The surface this binder covers is built mostly from helices, with a little loop at its edges, and it mixes aliphatic, aromatic and charged side chains. It belongs to a tetracyclin repressor-like C-terminal domain-containing protein from Actinomycetes. All the structures and binding effects that follow are calculated, with nothing measured.

Here is the target: MRSKCAAQGTGDVVADLREVMTKAVDLLGRPPWGPLYQALIGEAQHDPEVAAALNRRFIEPQAADTLTRLKAAKDRGELAGDFDIDLAFDILSGPLYYRLLITQQPITYDYIDRVLRAVFAGMSPRSGMSTT

And here is the starting minibinder, 91 residues long: MSLKELKKKLKKLEKILNKYYDDEENQPISNLAEIFLAAIERSEKRGDSKDHFVHSVFKKLEKVVKEFEDFLEDDEDGDDEDEEEEEEEEE

Predicted complex (target, then binder):
Amino acid sequence: MRSKCAAQGTGDVVADLREVMTKAVDLLGRPPWGPLYQALIGEAQHDPEVAAALNRRFIEPQAADTLTRLKAAKDRGELAGDFDIDLAFDILSGPLYYRLLITQQPITYDYIDRVLRAVFAGMSPRSGMSTT
Amino acid sequence: MSLKELKKKLKKLEKILNKYYDDEENQPISNLAEIFLAAIERSEKRGDSKDHFVHSVFKKLEKVVKEFEDFLEDDEDGDDEDEEEEEEEEE
Repeated sequence: MRSKCAAQGTGDVVADLREVMTKAVDLLGRPPWGPLYQALIGEAQHDPEVAAALNRRFIEPQAADTLTRLKAAKDRGELAGDFDIDLAFDILSGPLYYRLLITQQPITYDYIDRVLRAVFAGMSPRSGMSTT
Repeated sequence: MSLKELKKKLKKLEKILNKYYDDEENQPISNLAEIFLAAIERSEKRGDSKDHFVHSVFKKLEKVVKEFEDFLEDDEDGDDEDEEEEEEEEE
């Protein structure tokens, strides 16, 4: 449980989310589980019981850390009060599934960094150089 | 290669990962392995076009398990009999 205690939110939501997404790269961007997960999702399209088990036992628990971090950051004022947490989660997650299922391009640490940059580009607290 | 052998290899991989990684890192993998085994078992009981699915997945898994077993075999050669056995089926 130590990593979850350490992820209590230190005022840098991007760093917290990078940590979560790094675990996703380690699991889904590499054998054996990347290719196996791809195959399992395909089976879920034909078997509702597999789909339900996959959502309840894997997808939803894996999402919980990200949603918890986003909610905490919003409560601390790091994100605007009208920040759409559910949409942000979809935008962070979608590129991983797009590469896993559609293009089958590599899911790498560099890729998740670019996704995070795109999602939070206007949220960076005055990095001093950017007017974006 | 048979579905029984595939199930046995998947359970062995899960056991090896649990031995070398803590439970927090392995819990998602264990959940995936269980869901995957159940899906294969359901596909086998339907017994038709799903055999192609099971065969394709088996080839991918066989390569990975063999590479992982080869890596870990040098480290654990003397431990198999002292481990708490999880109802492992025969080879």

Mutations are always in the binder, and each trial is compared with the incumbent, the best design so far. We begin with a design that has no reliable placement on the target.

Trial 1 puts E24D+N31F+R42K into the binder's second helix, and the combination is predicted to be deleterious. Both charges are preserved and an aromatic ring is added, but the binder still finds no definite position, so there are no contacts to explain the decline.

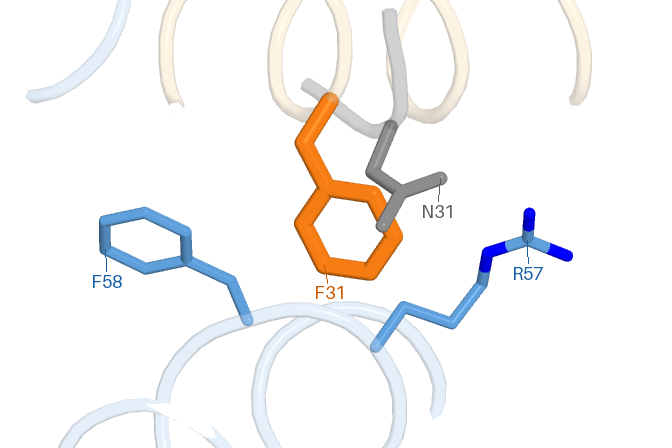
N31F beside target R57 and F58, with the old side chain in gray, the new one in orange and target residues in blue. Only one of the repeated predictions is pictured each time, with dashes for its possible hydrogen bonds; the discussion ignores those that don't recur across predictions.

Trial 2, E34Y+S43Q, is also predicted to be deleterious. An acid becomes a ring and a small polar residue grows longer, yet the placement remains too uncertain to interpret.

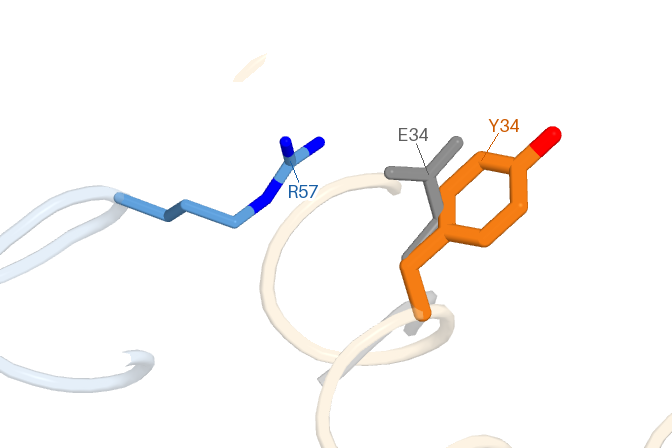
E34Y near target R57.

In trial 3, the prediction for E34K+I35Y+K50L is again deleterious. Reversing one charge, enlarging its neighbor and making a loop residue hydrophobic yields no convincing complex. We keep the starting design.

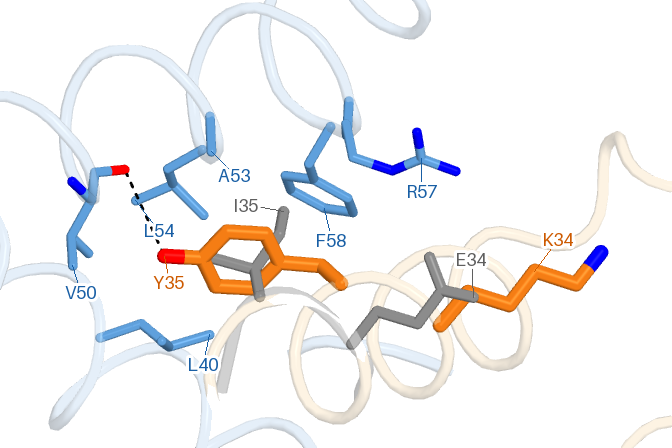
I35Y and E34K with target L40, V50, A53, L54, R57 and F58.

Trial 4 tries P28K+I35T+K66I, which is predicted to be beneficial. A well-defined complex now appears. In the second helix, K28 rests against target Q62 and T35 nestles among target L40, A53 and L54, while I66, in the third helix, makes no lasting contact. Removing a proline may steady the helix, and the compact threonine may fit where isoleucine is crowded, though neither is tested alone. This becomes the incumbent.

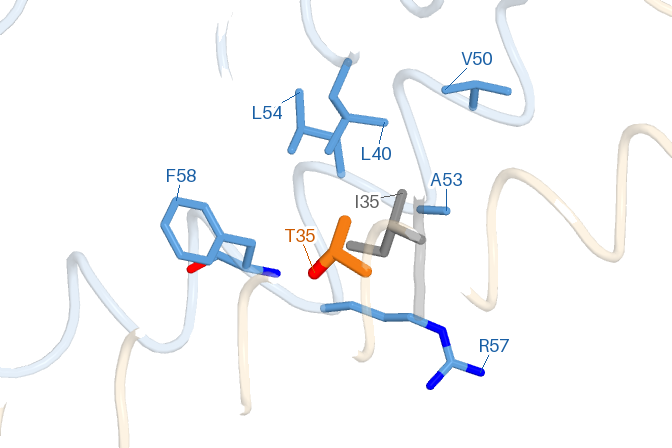
I35T among target L40, V50, A53, L54, R57 and F58.

For trial 5, E24L+L32F+F53I, we get a strongly deleterious prediction. In the incumbent, binder L32 lies against target W33, Y37 and F58, and binder F53 covers target A39, L40 and E43. With both reshaped, the binder loses its placement, even though E24L removes an acid close to target D65.

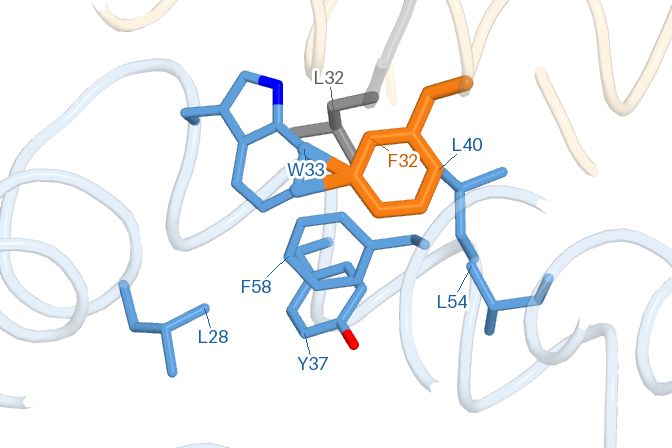
L32F with target L28, W33, Y37, L40, L54 and F58.

Trial 6, L32I+F36I+A39D, is likewise predicted to be severely deleterious, and no reliable complex survives. The mutations alter the leucine's branching, remove a ring that meets target W33, L36, Y37 and L40, and put a charge where alanine touches target V50. Any of these could spoil a close hydrophobic fit.

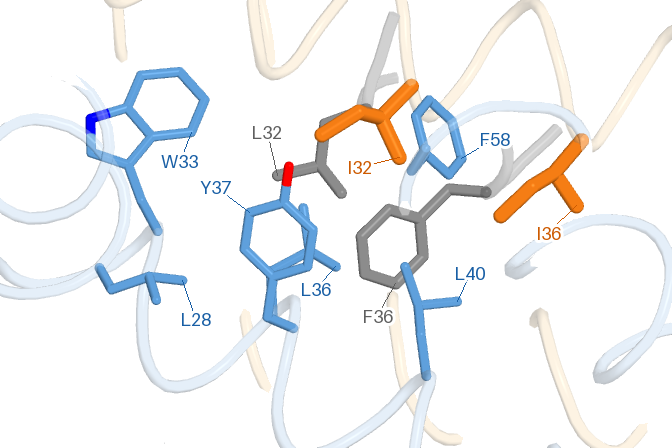
L32I and F36I with target L28, W33, L36, Y37, L40 and F58.

Trial 7 brings L17F+L32Q+L61K and is predicted to be highly deleterious. The original leucines all meet nonpolar surface: binder L17 at target P32 and W33, L32 at the aromatic cluster, and L61 at target L36. Polar replacements for the latter two plausibly explain why the complex is no longer defined.

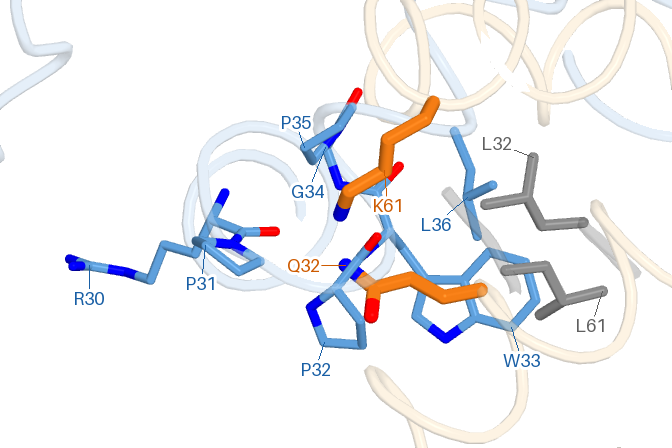
L32Q and L61K, laid onto the earlier design's pose, near target P32, W33, P35 and L36.

In trial 8, N31A+A38I+V57F is predicted to be beneficial. A31 settles against target R57, which the asparagine only grazes. I38 reaches target A53 and R57, where alanine has no steady partner, and binder F57 turns a glancing approach to target L36 and A39 into real packing. Binder F53 lets go of target L40, and binder K60 of target L36, but the added nonpolar contact appears to outweigh this. All three mutations carry forward.

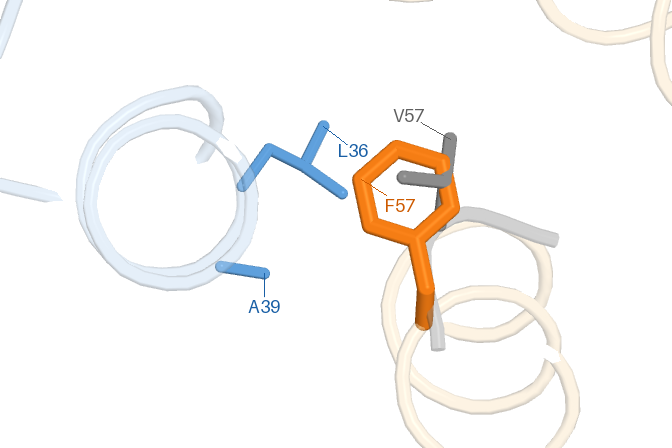
V57F against target L36 and A39.

Trial 9 places L13F+L17W in the first helix, a pair predicted to be deleterious. W17 keeps the leucine's partners, target P32 and W33, while F13 keeps W33 and adds P32. Further contacts appear elsewhere, so the contacts do not account for this result.

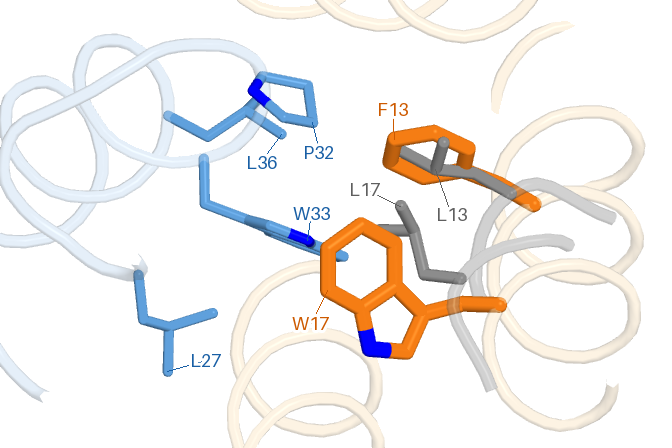
L13F and L17W with target L27, P32, W33 and L36.

The prediction for trial 10, R42H+K60I+V64M, is deleterious too. Binder R42 forms a salt bridge with target D47, whereas histidine offers hydrogen bonds to target D47 and E49. I60 only brushes target P35, M64 stays on target P32, and binder F36 loses target W33. Giving up a positive charge beside these acids is a likely cost.

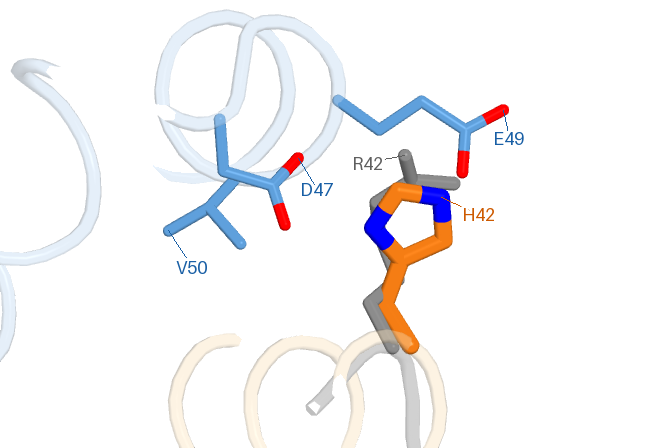
R42H with target D47, E49 and V50.

Trial 11, L13R+E24Q+V64A, is predicted to be about neutral. Position 13 leaves target W33, position 64 leaves target P32, and the acid near target D65 is gone. Meanwhile, binder Y21 and K28 gain hydrogen bonds to target W33 and Q62, respectively. Gains and losses may cancel, and the incumbent stays.

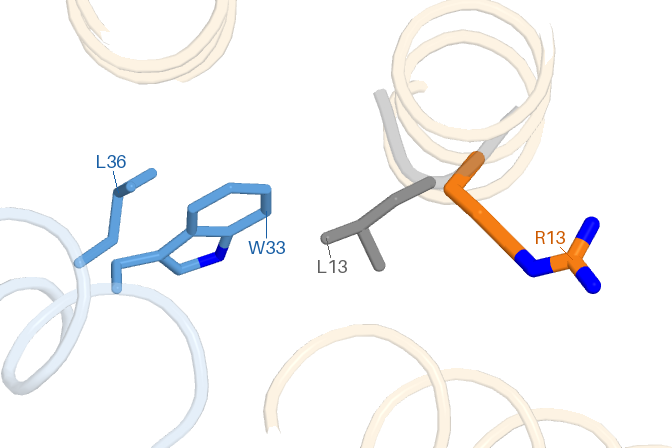
L13R near target W33 and L36.

With trial 12, E34Y+A39D, the prediction is strongly deleterious. The binder loses its defined position, along with the salt bridge from its E34 to target R57. As in trial 6, aspartate replaces the alanine against target V50, and nearby target acids could repel it.

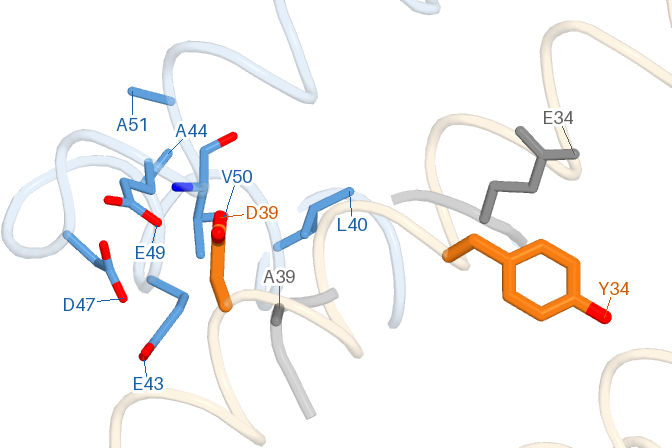
A39D and E34Y, laid onto the earlier design's pose, with target residues including E43, D47, E49 and V50.

Trial 13, E25V+A31T+L32E, is predicted to be severely deleterious, again leaving no dependable complex. Binder E25 and A31 originally touch target K23 and R57, respectively. The chief suspect, however, is L32E, which would bury a charge among target W33, Y37 and F58.

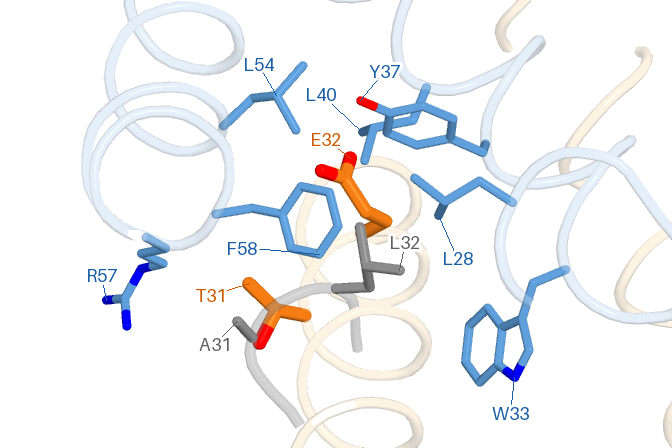
L32E and A31T, laid onto the earlier design's pose, with target residues including W33, Y37, R57 and F58.

Trial 14 tests F36Y+R46K+L61Y and is predicted to be deleterious. Y36 retains target L36 and L40 but loses W33. K46 keeps the salt bridge to target D47 but drops the one to E43, and Y61 no longer holds target L36. These small losses seem to add up.

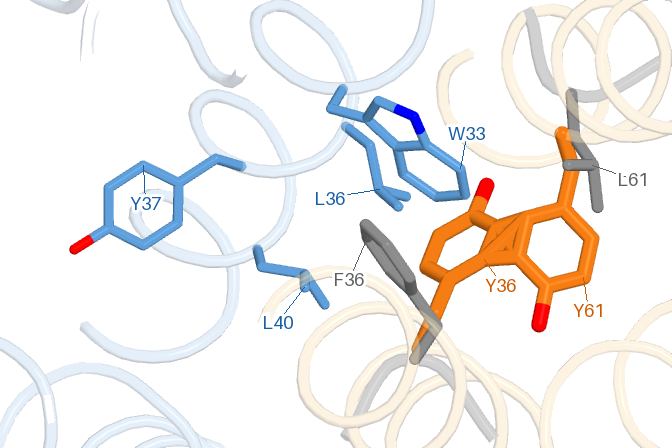
F36Y and L61Y with target W33, L36, Y37 and L40.

In trial 15, I29V+L32V is predicted to be highly deleterious. Binder I29 normally lies on target L27 and W33, beside L32 in the aromatic cluster. Each mutation removes just one carbon, yet the placement is lost, which suggests that this patch needs the right shape as well as hydrophobicity.

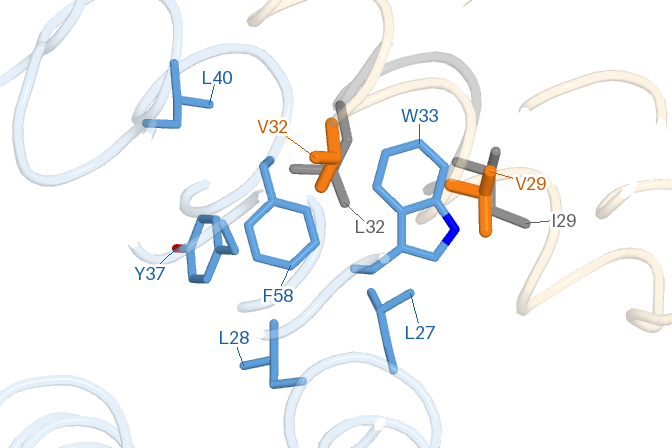
L32V and I29V with target L27, L28, W33, Y37, L40 and F58.

Trial 16, R42Y+F57R, comes out as deleterious in the prediction. Y42 touches target E49 but gives up the salt bridge to D47. The new arginine at binder position 57 pairs with target E43 and D47, abandoning L36 and A39, while binder L32 and F36 lose target W33. The new salt bridges apparently cannot repay these losses.

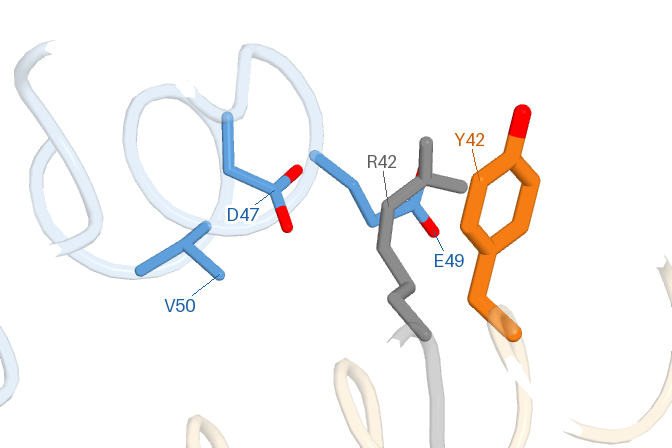
R42Y with target D47, E49 and V50.

Trial 17 introduces L10A+A33L, predicted to be strongly beneficial. Position 10 has no stable target contact before or after, but binder L33 now packs against target W33, where alanine makes no lasting contact. Binder Y21 gains packing on target L27 and a hydrogen bond to W33, and binder E24 pairs with target K23, although the first helix sheds some contacts. Better enclosure of the tryptophan is a plausible cause, but the two mutations are never separated. This becomes the incumbent.

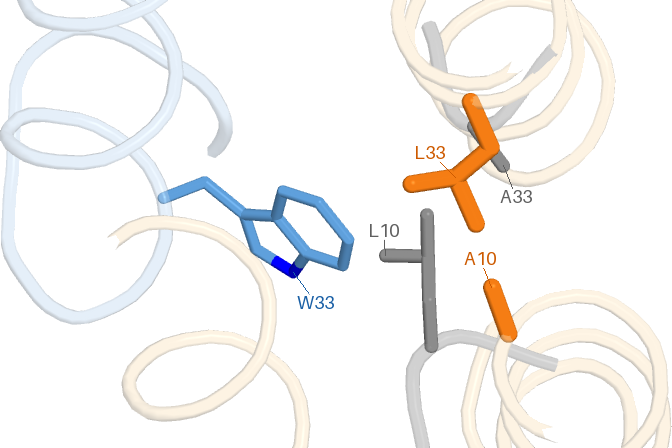
A33L and L10A, with target W33.

For trial 18, I29S+A39V+V54I, the prediction is strongly deleterious. S29 keeps target W33 but loses L27, as do binder Y21 and E25. V39 presses on target E43 and V50, and position 54 stays out of contact. Uncovering target L27 may be the cost, or crowding at binder position 39.

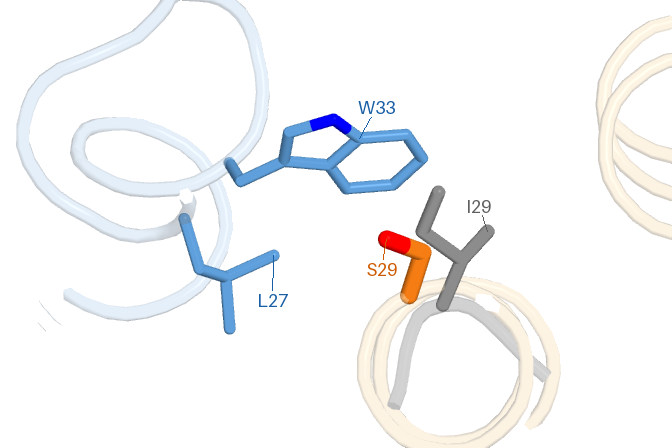
I29S with target L27 and W33.

The best design overall is therefore that of trial 17. It carries P28K+I35T+K66I, N31A+A38I+V57F and L10A+A33L, has a confidently modelled interface, and is predicted to bind far better than the start.

Its sequence is: MSLKELKKKAKKLEKILNKYYDDEENQKISALLETFLIAIERSEKRGDSKDHFVHSFFKKLEKVVIEFEDFLEDDEDGDDEDEEEEEEEEE

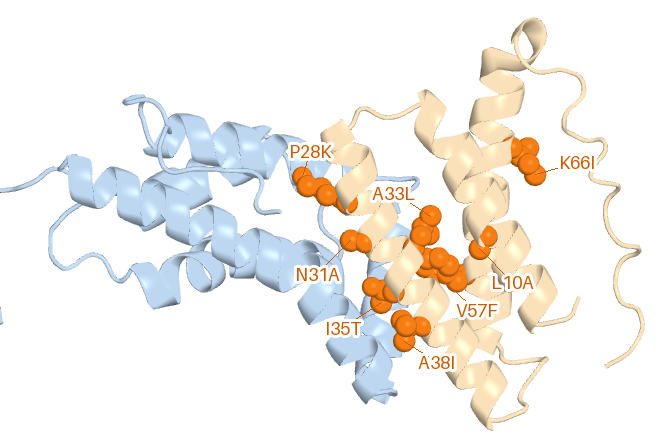
The whole final complex, with the target pale blue, the binder pale orange and side chains that differ from the start as orange spheres.

So what does this target want? With the caution that mutations always come in groups, the predictions favor a closely fitted hydrophobic center on the binder's second helix. Binder L32 sits among target L28, Y37, L40 and F58, and every trial replacing it loses the defined complex. Binder I29 and L33 cover target W33, helped by a hydrogen bond from Y21. Compact side chains suit binder positions 31 and 35, while I38 reaches target A53. From the third helix, F53 and F57 cover the surface around target L36, A39 and L40.

At the edges, the predictions favor complementary charge, with binder arginines at 42 and 46 facing target D47, and glutamate at 24 facing target K23. They argue against polarity or altered shape at binder position 32, shortening at 29, aspartate or valine at 39, aromatic rings at 13 and 17 together, and trading the packing of F57 for salt bridges.